# Mutational analysis of a minibinder designed against a DUF3617 family protein

The target was a DUF3617 family protein from Sphingomonadales, and the sequence used may represent a single domain. Its site combined a largely nonpolar helical surface with neighbouring strands and loops. All structures were computed, and every effect on binding was a judgement drawn from a modelled interface rather than a measurement.

Target sequence: MLTALLILAASATGPSADPLAQARAGKVQCVMPNEATKTCMGLTSYKINADGSFETTTTLLIAPQPLITMTVKSPGTVKDGALCGPVNKADFEAALIEMDGKPANDAVVSAVRGQMAGALAPMDGKMGCGTEAPDGTVTVTLDGVAHPEMTQKTKWVNPGDGYKVGQ

Starting binder, 70 residues: MVKEIKKLLKELKKYDKKKLSFFQYILYNFAVSLFEAFEENNDDDIDEDDEIILKIIAFPLEQVLKELKQ

The predicted pose of the binder on its target:
């Protein structure tokens, strides 16, 4: 959930800066990092298309024990130095729900997908945009309206740095 | 586990939810709605899947309560 909103949350370090620079370097984005344990509440990877648009794959922590995760795929575009994309409850309704690294059973899948999509319904269809500060904090707009309460700390890491979704 | 969640919800009622961030508000609503759905669809017979769902409910409530106590 939090990191699906963070496809909105990308780096802009000046008027002409490339907010996808870290993603082009092969890094993934750790949401709410815990440096001591190398864990993330969310972990986002980027696939950048030839036209400059991108796709995110975000894995979110749902529960730590057993480890339950939700993986959401969402599209995005670069606009005015921000990373933007629609908030679609349908993307959460289609999300992969895993338990300890394997597909979760139907009861767990149905519970997580349905209730998460319901929780996001007020934002469904809004265009989210994220702007990253140099310290890795990301601020968010929805349909051009600032939402400072949605600000998140993030860190770009290499896939081999050992950061995992967890608590 | 059901009793633990009810205790968490009772404790959370003591706090002003206006101070929650939007993300925390979404997590809170997710957990409350899931627990209400759980209670509507379950009797006294809690299986392994039910225990997992209860842990999914408890985790965000615990996180939100920790934040509100700060």

The binder initially engaged the target through two helices. From helix 2, F22 and F23 lay near target M150, I26 met M1, and F30 and L34 rested against Q115. From helix 3, D49 hydrogen-bonded to target N105, while I52, I53, I56 and F59 made nonpolar contacts extending from V108 and A111 to the region around I62. Each mutant was built from, and compared with, the best design so far, termed the parent sequence. Mutations always refer to binder residues.

## F22M/I56P

Predicted binding strength for F22M/I56P was far lower than for the parent sequence, and no reliable pose emerged. Binder F22 had contacted target M123, E149 and M150, and I56 had contacted I62, I68 and V112. Proline lacks a backbone amide hydrogen and probably disrupted helix 3, although loss of the aromatic ring may also have mattered.

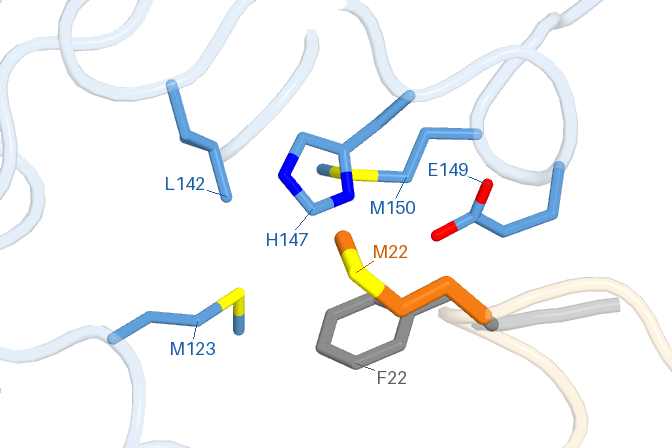
F22M is laid onto the earlier design's pose near target M123, E149 and M150, with the old side chain gray, the new one orange and target residues blue. Throughout, dashed lines are the polar contacts of just the one model drawn; the text goes by what most predictions agree on, which may be fewer bonds.

## K55I

With K55I, the modelled complex stayed about as stable as before. The lysine had only grazed target A63, Q65 and P66. Isoleucine settled against P66, but binder F59 lost contact with target M41, so any gain may have been offset. The mutation was not retained.

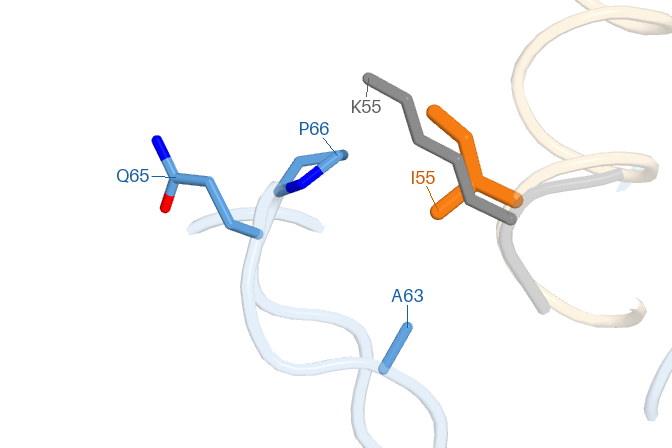
K55I is shown beside target A63, Q65 and P66.

## F22R/I53W

Should F22R/I53W be adopted, the target was expected to be held far more weakly. The binder could not be placed with confidence. Arginine brought a charge to the ring's position beside target M123 and M150, while tryptophan added considerable bulk where isoleucine had met A111. Either could have been responsible.

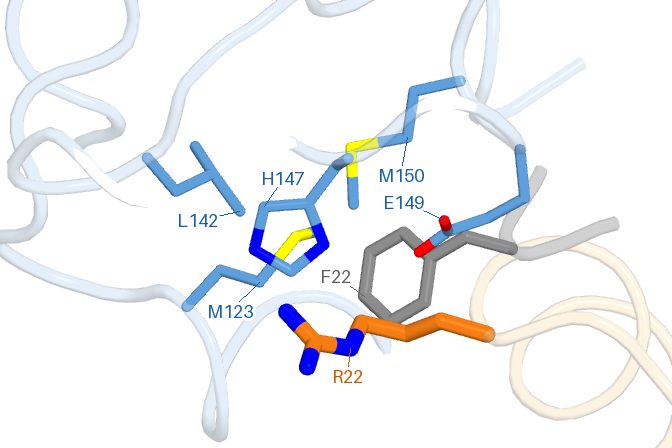
F22R is shown with target M123, L142, H147, E149 and M150.

## F23Y/K55R/F59L

Bearing F23Y/K55R/F59L, the binder was predicted to bind much less strongly, and its position became uncertain. Binder F23 had touched target L5, M150 and Q152, and F59 had spanned M41, L61 to P64, and Q167. Since K55R conserved the charge at a marginal position, the added hydroxyl at 23 or the lost ring at 59 seemed likelier causes.

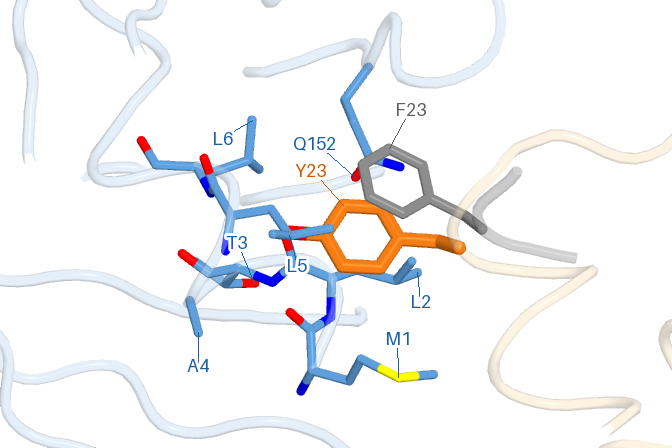
F23Y is laid onto the earlier design's pose beside target M1 to L6 and Q152.

## A37M

Taken on its own, A37M appeared binding-neutral in the prediction. Methionine turned a glancing contact with target Q115 into a fuller one, but covering more of this polar side chain apparently offered little. The parent sequence was kept.

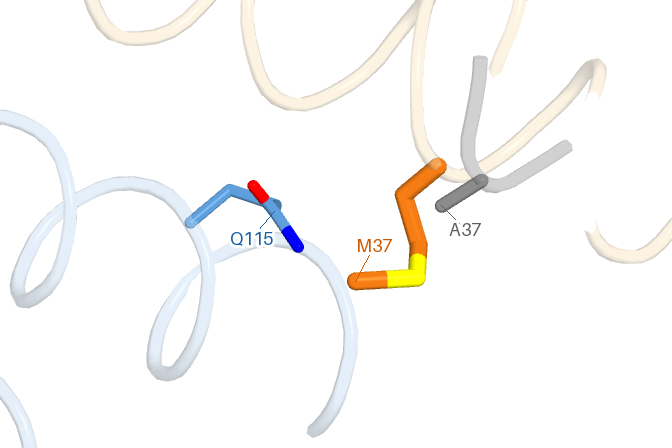
A37M is shown beside target Q115.

## I52F/F59M

Computed binding strength for I52F/F59M fell far below that of the parent sequence, with no dependable arrangement of the complex. Phenylalanine may have crowded the space that binder I52 occupied against target M99 and V108. Equally, flexible methionine may have been a poor substitute for the flat F59 ring beside target L61 to P64.

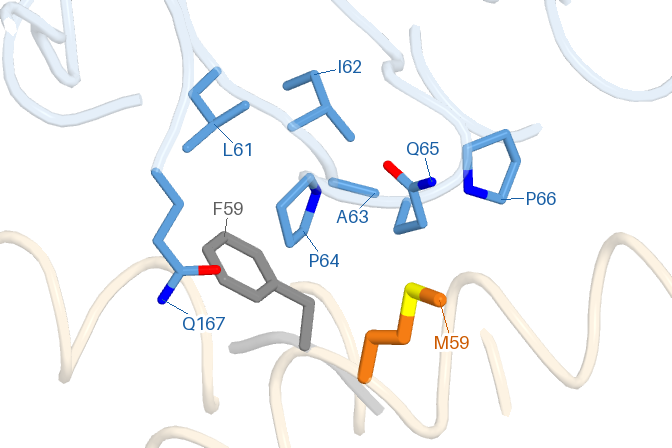
F59M is shown with target L61 to P66 and Q167.

## F23L/A37F/D49A

With F23L/A37F/D49A, the predicted stability of the complex was essentially unchanged. Binder L23 met target M32 in place of its former partners, and F37 leaned on Q115. Alanine at 49 gave up the hydrogen bond to target N105, while binder Q24 gained contact with M32 and S33 formed a hydrogen bond to Q115. The N105 bond was therefore either dispensable or compensated. None of these mutations was carried forward from this mutant.

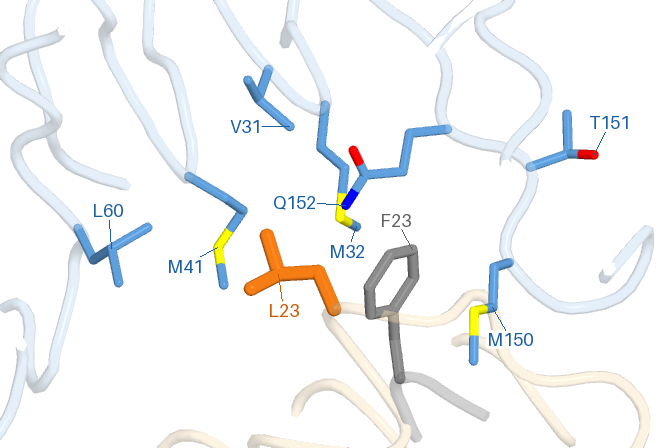
F23L is shown among target V31, M32, M41, L60 and M150 to Q152.

## K55E/F59A

Should K55E/F59A be adopted, the modelled hold on the target would be weaker. Glutamate remained peripheral, near target Q65 and P66. Alanine kept only P64 from the broad patch covered by F59, and binder I56 lost target I62. Reduced nonpolar burial was a plausible explanation, although the charge reversal was not tested separately.

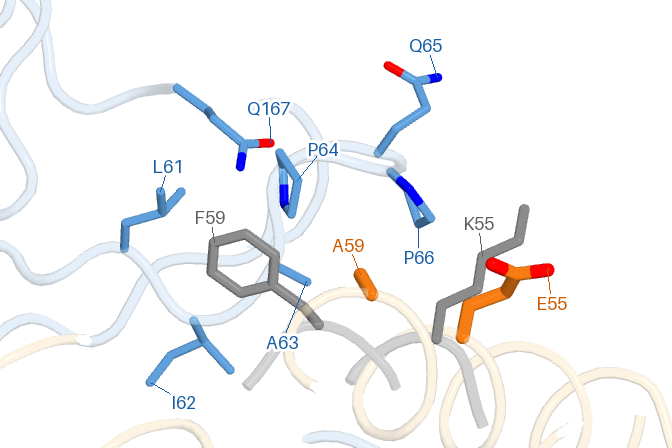
K55E/F59A is shown with target L61 to P66 and Q167.

## I26V

Bearing I26V, the binder was expected to bind with about the same strength. The shorter side chain left target M1 and lay loosely near A119, suggesting that the M1 contact contributed little. The parent sequence again stood.

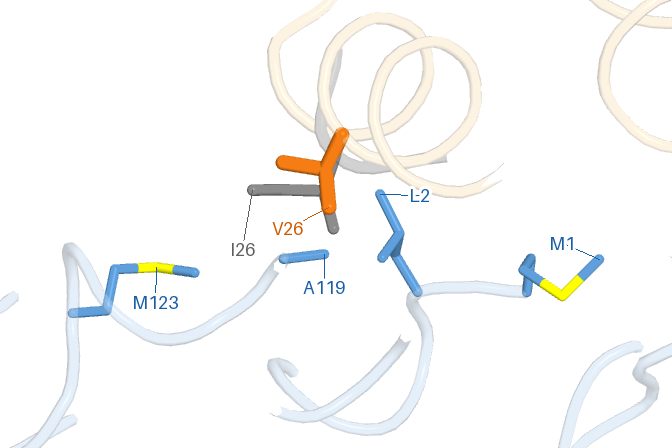
I26V is shown with target M1, L2, A119 and M123.

## I53A

Taken alone, I53A appeared to disfavor predicted binding strongly. Alanine no longer reached target A111, and elsewhere binder I56 lost V112 and F59 lost M41. A new backbone hydrogen bond between binder F22 and target E149 did not make up the deficit. Because A111 projects so little, a substantial side chain opposite it was probably needed to seat helix 3.

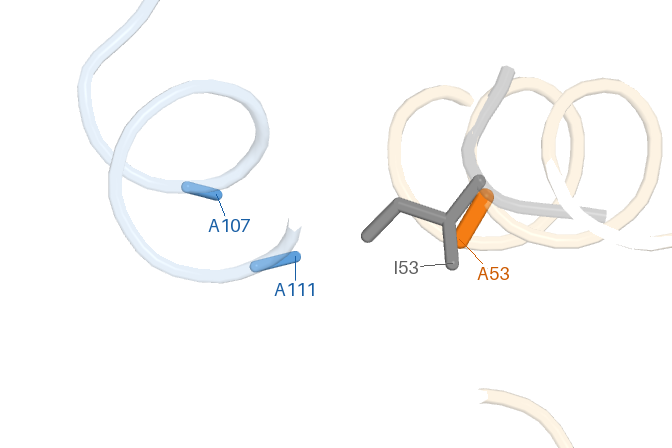
I53A is shown facing target A107 and A111.

## S33R

Predicted binding strength for S33R was higher than for the parent sequence. Serine had scarcely reached target Q115, whereas arginine hydrogen-bonded to it and lay along Q115, G118 and A119. The small glycine and alanine presumably left room for the long side chain, whose polar tip suited the glutamine. Although binder F59 lost target M41, this mutant became the parent sequence.

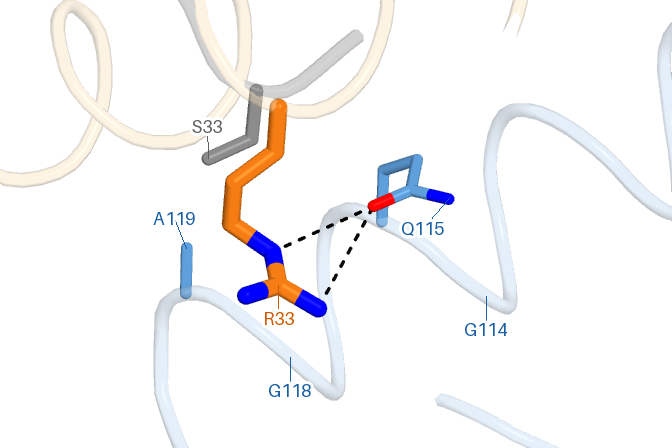
S33R is shown with target G114, Q115, G118 and A119.

## I26V/L27Y

Owing to I26V/L27Y, the modelled complex strengthened. Binder residue 26, which by then rested on target A119, moved to L120 as valine. Tyrosine kept the leucine's contact with target M1 and added a hydrogen bond to the L61 backbone, while binder F22 gained target L5. The earlier neutrality of I26V pointed to tyrosine as the main contributor, although that comparison predated S33R. Both mutations were carried forward.

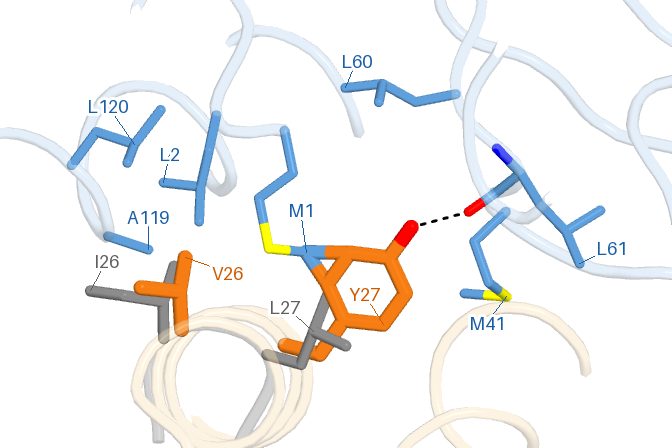
I26V/L27Y is shown with target M1, L2, M41, L60, L61, A119 and L120.

## F23L/Y27M/K69Q

Should F23L/Y27M/K69Q be adopted, the target was predicted to be held more tightly. Binder residue 23 moved from target M1 and L2 to M41, and its backbone hydrogen-bonded to Q152. Methionine at 27 exchanged M1 and the L61 hydrogen bond for nonpolar contacts with target I62 and M116. Residue 69 stayed off the interface.

Binder F22 also switched its backbone hydrogen bond from target E149 to M150 and gained Q152, while Q24 reached M32 and L34 lost A111. The slimmer side chains may have let helix 2 settle more closely, but their contributions could not be separated. All three mutations entered the parent sequence.

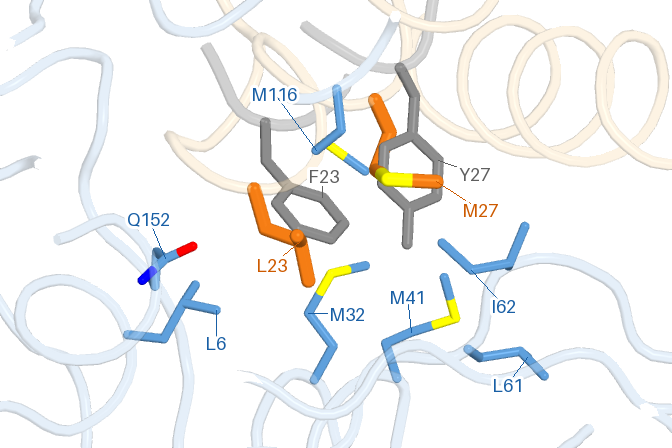
F23L/Y27M is shown with target M32, M41, L61, I62, M116 and Q152.

## K18N/S21D

Bearing K18N/S21D, the binder was computed to bind less strongly. Both positions lay in the loop before helix 2. K18 had brushed target E149, and S21 had sat lightly against M32 and E149 to Q152. After mutation, only a faint contact between D21 and E149 remained of these, and the backbone hydrogen bonds from binder F22 and L23 were lost. Removing a positive charge and adding a negative one near a glutamate may have pushed this segment away. The mutant was set aside.

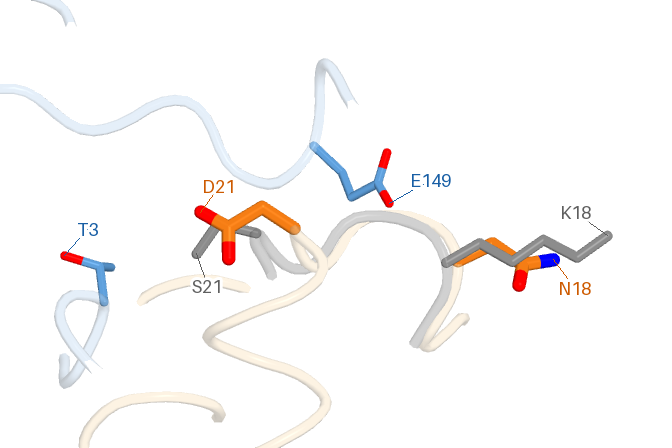
K18N/S21D is shown near target T3 and E149, with the old binder laid onto the new pose.

## L20Y/L34F/F59Y

Taken together, L20Y/L34F/F59Y appeared to disfavor modelled binding strongly. Binder residue 20 lost its slight contact with target E149 and M150. F34 reached beyond Q115 to A111 and V112, but Y59 retained only A63 and P64. The binder shifted and lost its backbone hydrogen bonds to target M150 and Q152. Extra bulk at 34 or a hydroxyl in the largely nonpolar patch at 59 could have displaced it.

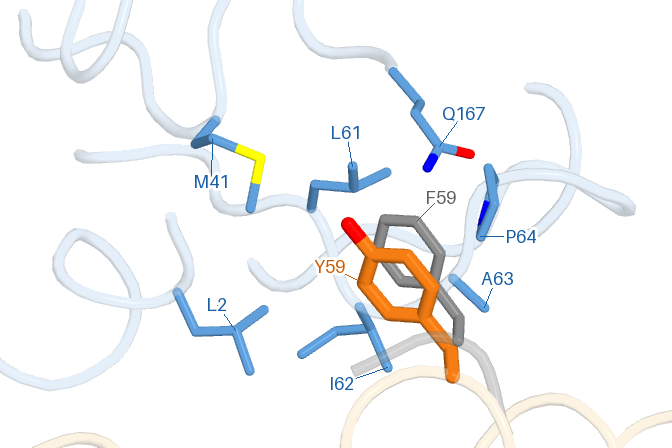
F59Y is shown with target L2, M41, L61 to P64 and Q167.

## S21A/F30K

Expected binding strength for S21A/F30K was far lower than for the parent sequence. Binder F30 had lain among target I62, V112, Q115 and M116, whereas lysine met only G118. A21 came against target E149, the pose moved, and the backbone hydrogen bonds to M150 and Q152 disappeared. Charge probably suited the hydrophobic site at 30 poorly, though removing a serine able to cap helix 2 may have contributed.

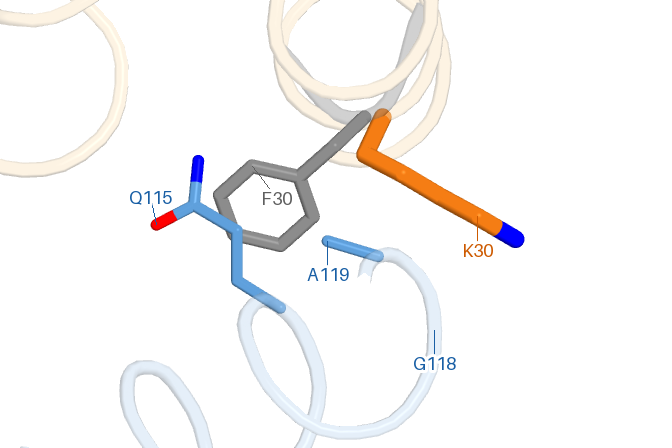
F30K is shown near target Q115, G118 and A119, with the old binder laid onto the new pose.

## K19Y/L34I/A37L

Owing to K19Y/L34I/A37L, the predicted complex weakened greatly. Binder residue 19 lost its marginal contact with target E149, while I34 and L37 both rested on Q115. Further away, binder L23 lost its hydrogen bond to Q152 and Q24 left M32. These modest changes did not readily explain so large a decline, and the parent sequence was retained.

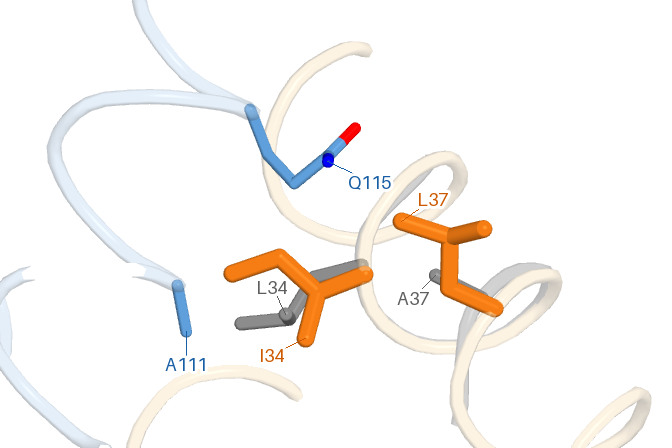
L34I and A37L are shown with target A111 and Q115.

## Requirements of the target site

The best design overall carried F23L, I26V, L27M, S33R and K69Q. Its interface was modelled with confidence, and it was predicted to bind far better than the starting binder.

Final binder: MVKEIKKLLKELKKYDKKKLSFLQYVMYNFAVRLFEAFEENNDDDIDEDDEIILKIIAFPLEQVLKELQQ

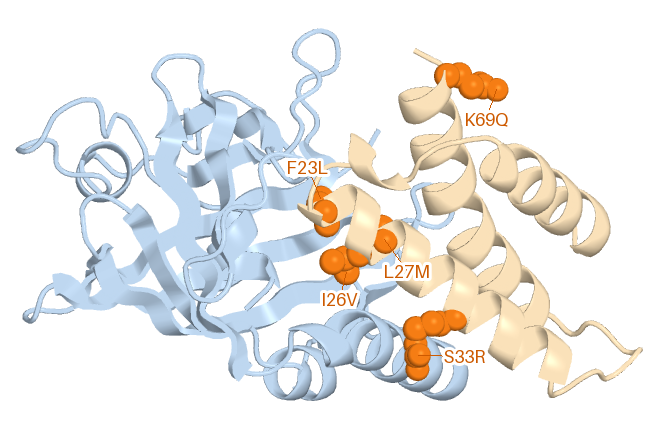
The whole final complex is shown with the target pale blue, the binder pale orange and side chains that differ from the start as orange spheres.

On binder helix 2, the predictions favored a hydrophobic face: F22 against target L2, M123 and M150, and F30 among I62, V112 and M116. Between them, the best combination placed aliphatic L23, V26 and M27 against target M41, L120 and I62/M116, respectively. Arginine at 33, long enough to cover target G118 and A119 and hydrogen-bond to Q115, gave the only predicted gain traced to a single mutation. The backbone hydrogen bonds to target M150 and Q152 also seemed worth preserving, since one or both disappeared in every weaker mutant of this design.

On binder helix 3, the predictions favored keeping isoleucines at 52, 53 and 56, facing target V108, A111 and I62/I68, and phenylalanine at 59 beside L61 to P64. The evidence was most direct for I53. Every mutant that replaced F59 fared worse, but each carried other mutations too.

The predictions argued against shrinking residue 53 to alanine and, less directly, against proline within helix 3, charge at 22 or 30, bulky aromatics at 52 or 53, replacement of L34, and a more acidic loop near target E149. Added hydrophobic contact at the peripheral positions 37 and 55 brought no predicted benefit.